# Mutating a minibinder against a YCII-related protein

Target, a YCII-related domain-containing protein from Actinomycetes (possibly a single domain of it): MNIAAVFYTYDSARADDLAAVRPKHRDFLRSLREEGKLLASGPLSPGGALIVVRARSEEEALVLLDGDPMRTAGLVTKRSARMWEPVIGPFGE

Starting binder, 76 residues: SSNLTPEERRERIERLLPFFARALERFEAAIAAGNLTPEERVFHINRAEDYADELKEVGYFSPEEFDAIAAQIEAL

Here is the predicted structure of the unmutated complex.
Amino acid sequence: MNIAAVFYTYDSARADDLAAVRPKHRDFLRSLREEGKLLASGPLSPGGALIVVRARSEEEALVLLDGDPMRTAGLVTKRSARMWEPVIGPFGE
Amino acid sequence: SSNLTPEERRERIERLLPFFARALERFEAAIAAGNLTPEERVFHINRAEDYADELKEVGYFSPEEFDAIAAQIEAL
């Protein structure tokens, strides 16, 4: 199993800072996609994000995302990773 | 992205445009309802801009058009 779901909580009181960083965040995620390491990303309702990556462990998934400009700017107040088995749907190997 | 055939690009644009339009409709409706939290506002901005940015990446919006659209979304 080599897929992890990573959940972000954003500092929603810093909406202007979030907006200013998002172009760099999208560039970072696209670079991971080009490397074959990102499977999906998008915002969660009512807040936060889900980022799905190829990783062999929760720790590896978090390390893969350590360079995310959202994180390095201090805008991600909490993150967690869970290993995920996408048995049904298009994300399987 | 840069290697899409014209047909692949057209198909991606056709898939993305309805989602972008709906994201804007939902954001405007949430504003009109009058009780949008800061967290919900960030969600609506992010969803709409992410679809607009995908449309930019496939060539539907120029970078300049995207910048204008993002500013409009953020000003809602």

The target site had a helical part bearing A15, L18, A19, R22, R26 and R30, beside strands and loops bearing Y10, S12 and P43 through G48. The binder faced it mainly with helix 2. All structures and outcomes here came from computational prediction, and none from experiment. Each step mutated the incumbent, the best design up to that point.

## Step 1: K56R

Seemingly, the K56R variant had higher predicted affinity than the starting binder. On helix 2, K56 had made no stable target contact, and the new arginine lay near target R30. Neighbouring positive charges would normally repel, so the contacts did not explain the gain. K56R was carried forward.

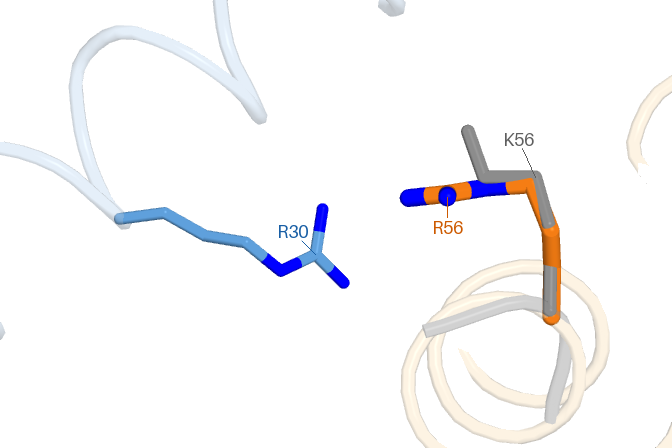
K56R near target R30, with the old side chain in gray, the new one in orange and target residues in blue. In every panel, a dashed line is a polar contact in that particular model; the text counts only contacts that most of the models share.

## Step 2: E49R

The E49R change was predicted to hurt binding badly. Binder E49, on helix 2, had only grazed target R26, and with arginine there no reliable complex emerged. Turning a negative charge positive beside the target's arginines probably caused repulsion.

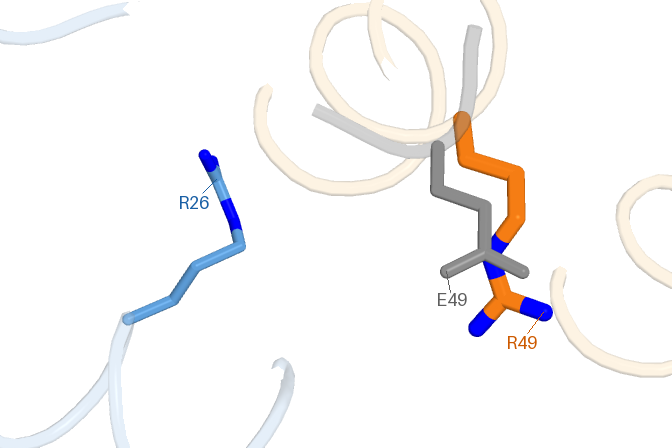
E49R with target R26.

## Step 3: D50N

D50N likely made a poorer binder than the incumbent, by prediction. On helix 2, D50 had formed salt bridges with target R22 and R26, whereas asparagine only brushed target R26, G42 and P43. Binder E49 picked up a bridge to target R22, apparently without compensating. Because asparagine is close to aspartate in shape, the loss pointed to the missing charge.

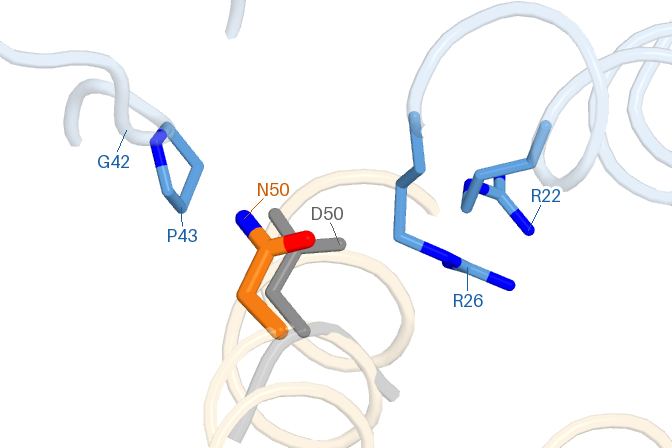
D50N with target R22, R26, G42 and P43.

## Step 4: P38L+E49K

Against the incumbent, P38L+E49K lost heavily on predicted affinity. Binder P38, early in helix 2, had lightly touched target S12, as E49 had target R26. The variant could not be placed with confidence. A positive charge at 49 echoed step 2, though the leucine may also have contributed.

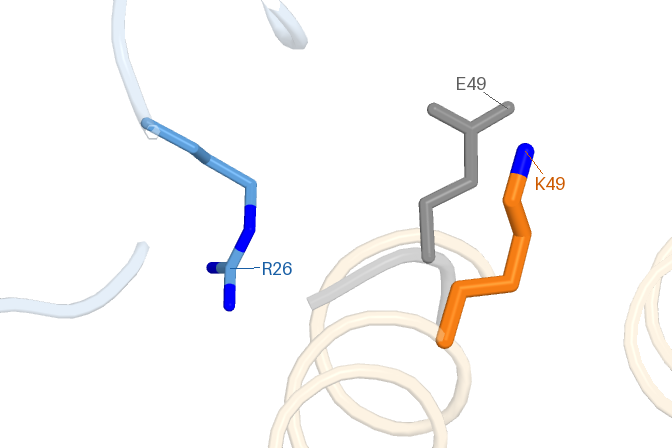
E49K with target R26.

## Step 5: R56V

The R56V change decreased the binder's computed affinity. Valine kept no lasting target contact where arginine had sat near target R30, and binder E49 gained a bridge to target R22. Arginine had now outperformed both lysine and valine, for reasons the contacts left unclear.

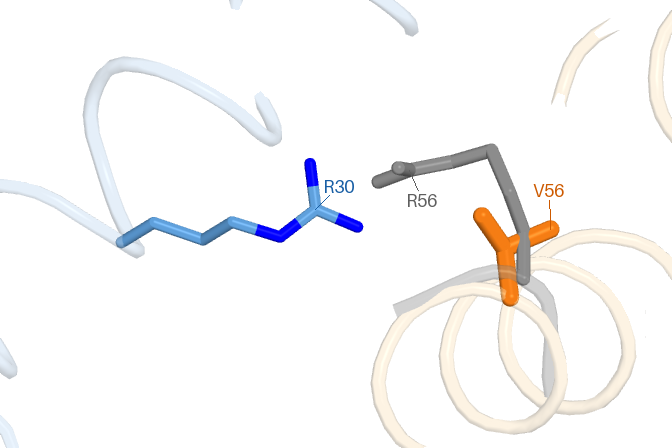
R56V with target R30.

## Step 6: E54L+E57D

E54L+E57D was a major setback for modelled binding. Both helix 2 glutamates had formed salt bridges with target R30, and E57 had also rested against it. The variant had no dependable binding geometry. Removing one charge while shortening the other side chain may have left that arginine poorly paired, but the effects could not be separated.

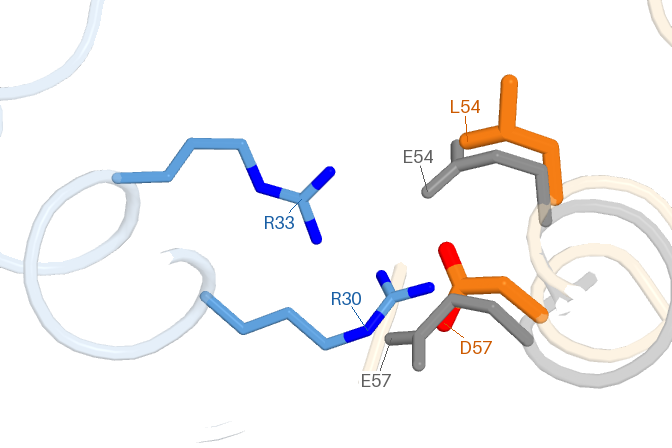
E54L+E57D with target R30 and R33.

## Step 7: D53E

The D53E variant's predicted affinity was lower than the incumbent's. On helix 2, D53 had lain against target R26 and bridged to both it and target R30. Glutamate kept the packing and the R30 bridge but lost the R26 bridge. Binder E54's bridge and E57's packing with target R30 also disappeared, while E49 gained a bridge to target R22. The longer acid seemed to disturb its neighbours' pairing.

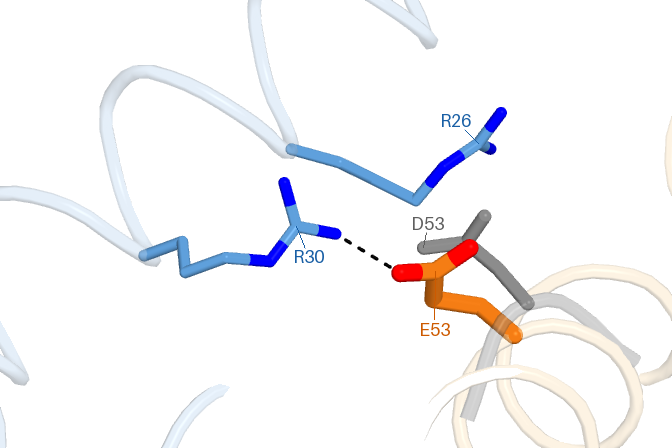
D53E with target R26 and R30.

## Step 8: D50E

The D50E change was expected to hurt binding severely. Aspartate had bridged to target R22 and R26, yet glutamate, with the same charge and an extra methylene, gave no credible pose. Taken with D50N, this suggested that position 50 needed both a negative charge and a short reach.

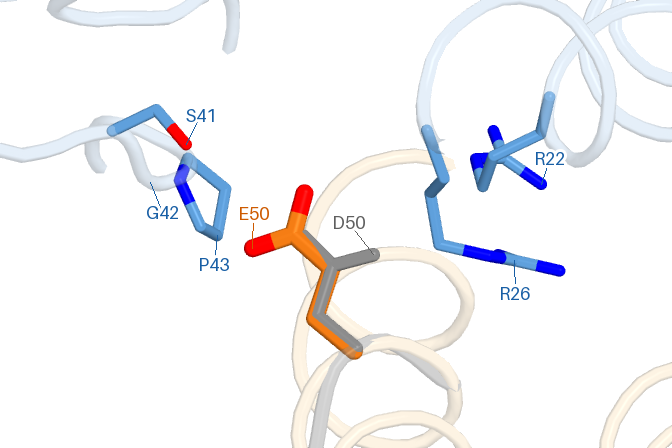
D50E with target R22, R26, S41, G42 and P43.

## Step 9: P38K+F43P

P38K+F43P was modelled as a much poorer binder than the incumbent. Binder P38 had just reached target S12, while F43 had covered target P43, L44, S45 and P46. No trustworthy complex was obtained. Proline removed the aromatic ring and could have kinked helix 2, making it a plausible cause, although it was not tested alone.

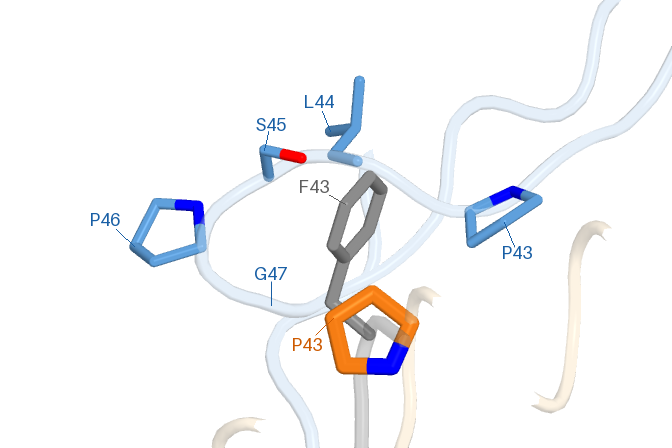
Binder F43P with target P43, L44, S45, P46 and G47.

## Step 10: N46D

Against the incumbent, N46D won on predicted affinity. In the middle of helix 2, N46 had hydrogen-bonded to target R22 and nestled against it and target P43. Aspartate preserved that packing and turned the hydrogen bond into a salt bridge. Binder E49 also paired with target R22, while D50 let go of it. Adding charge without adding bulk probably suited this arginine. N46D joined K56R in the incumbent.

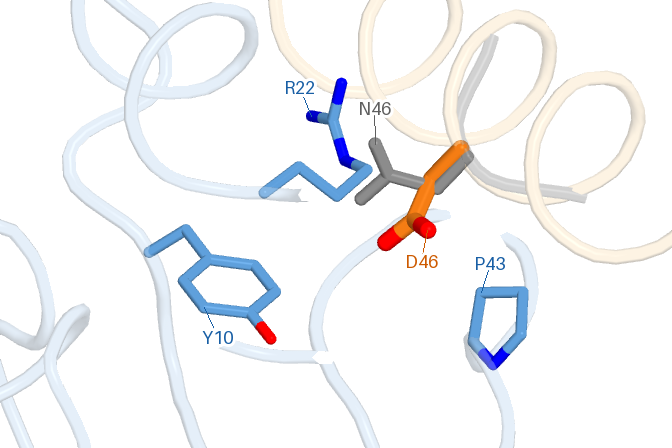
N46D with target Y10, R22 and P43.

## Step 11: E40Q+E54K

The E40Q+E54K change left computed affinity about the same. At helix 2 position 40, either residue merely skimmed target P46. Lysine at 54 gave up the salt bridge to target R30 and found no stable partner, and binder E39 slipped off target S12. The E54 bridge therefore looked dispensable, at least in this combination. The incumbent stayed.

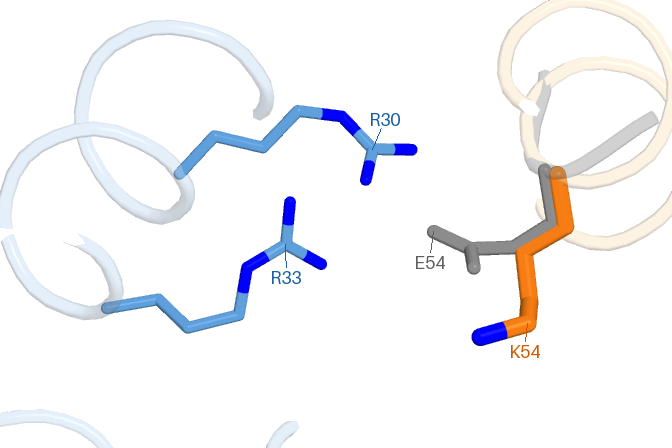
E54K with target R30 and R33.

## Step 12: E49R

Introduced into the binder now carrying D46, E49R was a large setback for predicted binding. Glutamate had bridged to target R22, whereas arginine only lay against it. The binder shifted, separating its E39 from target S12 and its V42 from target A15. Charge repulsion again fitted, as it had for every positive residue tried at 49.

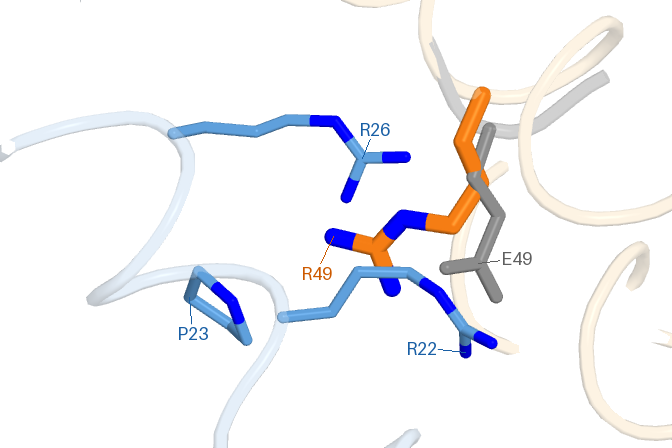
E49R with target R22, P23 and R26.

## Step 13: E39M+D46Y

The E39M+D46Y variant's predicted affinity was far below the incumbent's. Early in helix 2, E39 had contacted target S12, P46 and G47, while methionine contacted target Y10, S12 and L18. Tyrosine at 46 retained the packing on target R22 and P43 and reached target M70, but could not form the salt bridge. Binder V42 left target L18, and E54 gained a bridge to target R33. Lost charge or added bulk could have been responsible, and neither mutation was isolated.

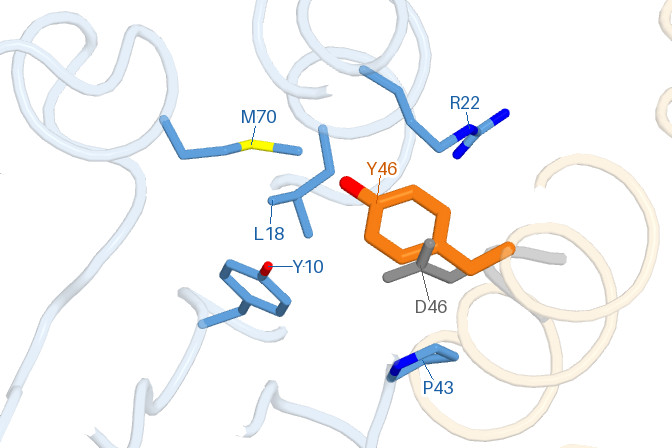
D46Y with target Y10, L18, R22, P43 and M70.

## Step 14: F43W

The F43W change sharply hurt modelled binding. Tryptophan covered the same target stretch as phenylalanine, P43 through P46, and added a hydrogen bond to the backbone of target L44. Further along helix 2, D53 lost its bridge to target R26. The larger ring may have seated the helix less well, but the contacts hardly accounted for so large a drop.

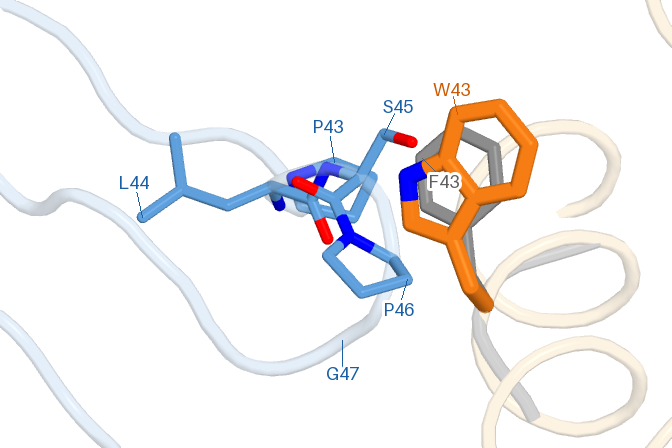
F43W with target P43, L44, S45, P46 and G47.

## Step 15: E28Q+E39A

E28Q+E39A was predicted to make a better binder than the incumbent. Position 28, on helix 1, had no persistent target contact before or after. Alanine at 39 touched only target P46, giving up S12 and G47, and binder P38 settled against target S12. Binder D53 lost its bridge to target R26. A small, uncharged residue may have fitted these loops more comfortably, though the gain belonged to the pair. Both mutations were carried forward.

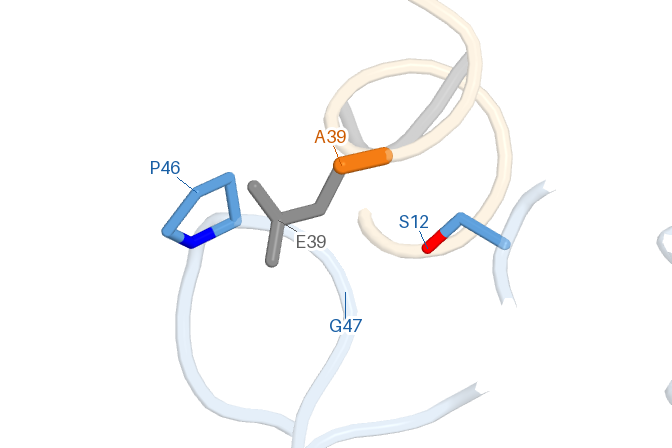
E39A with target S12, P46 and G47.

## Step 16: P38F+E40T

Against the incumbent, P38F+E40T lost by a wide margin on computed affinity. Binder P38 had rested on target S12, and E40 had grazed target P46. The variant's placement was too uncertain to assign contacts. Phenylalanine may have crowded the target loop or removed proline's support for the start of helix 2, but the threonine could not be excluded as a cause.

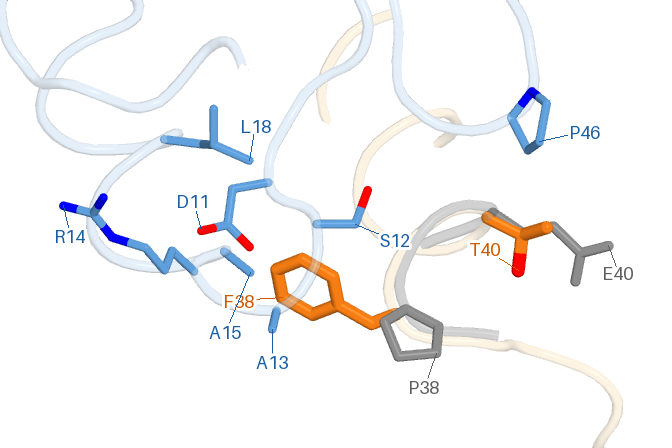
P38F+E40T laid onto the incumbent's pose, with target D11 through A15, L18 and P46.

## Step 17: D53F

The D53F change did not appreciably alter predicted affinity. Phenylalanine still lay against target R26 but gave up the bridge to target R30. Binder E54 and E57 gained bridges to target R33, and I45 met target R22. Meanwhile, binder D46's packing and E49's bridge with target R22 were lost, as was D50's bridge to target R26. These exchanges may have cancelled out, and the incumbent stayed.

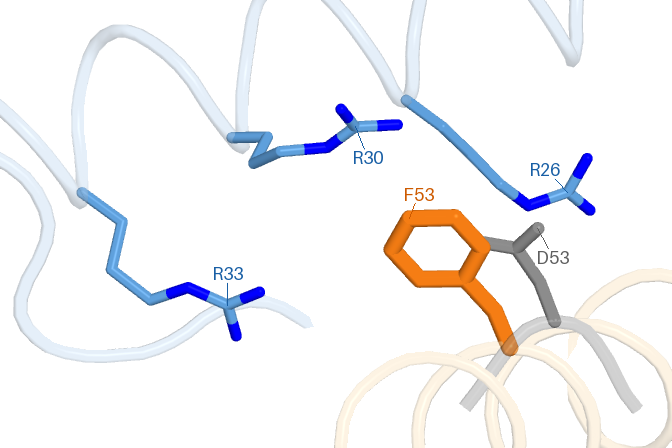
D53F with target R26, R30 and R33.

## The resulting design

The best design came from step 15 and carried E28Q+E39A+N46D+K56R. It was predicted to bind far better than the start, with a confidently modelled interface.

Final sequence: SSNLTPEERRERIERLLPFFARALERFQAAIAAGNLTPAERVFHIDRAEDYADELREVGYFSPEEFDAIAAQIEAL

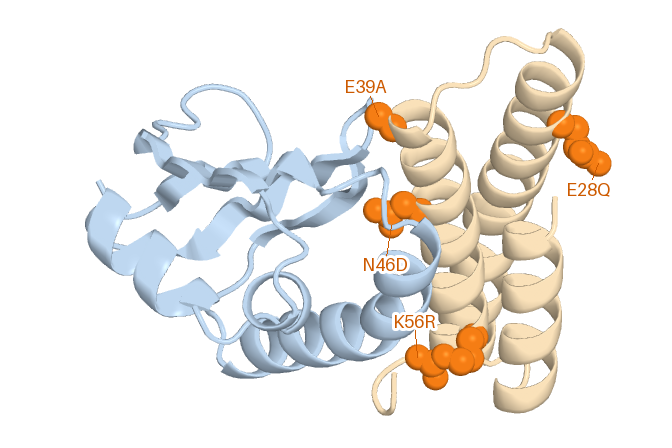
The whole final complex, with the target in pale blue, the binder in pale orange and side chains that differ from the start as orange spheres.

## What the target wanted

The predictions favored an acidic face on binder helix 2 against the target's arginines: D46 at R22, E49 at R22 and R26, D50 at R26, and D53, E54 and E57 at R30. Aspartate did best at 46 and 50. Position 53 accepted phenylalanine but fared worse with glutamate, and 54 tolerated lysine alongside E40Q. Binder R56 was preferred without an evident reason.

Toward the target's strands and loops, the predictions favored compact, nonpolar packing: binder F43 on target P43 through S45, V42 on S12 and L18, P38 on S12, and A39, tested only with E28Q, on P46.

The clearest changes to avoid were a positive charge at binder position 49, a neutral or longer side chain at 50, and tryptophan at 43. Replacements of binder P38, proline at 43, E39M+D46Y and E54L+E57D were also strongly disfavored in the predictions, although all were seen only in double mutants.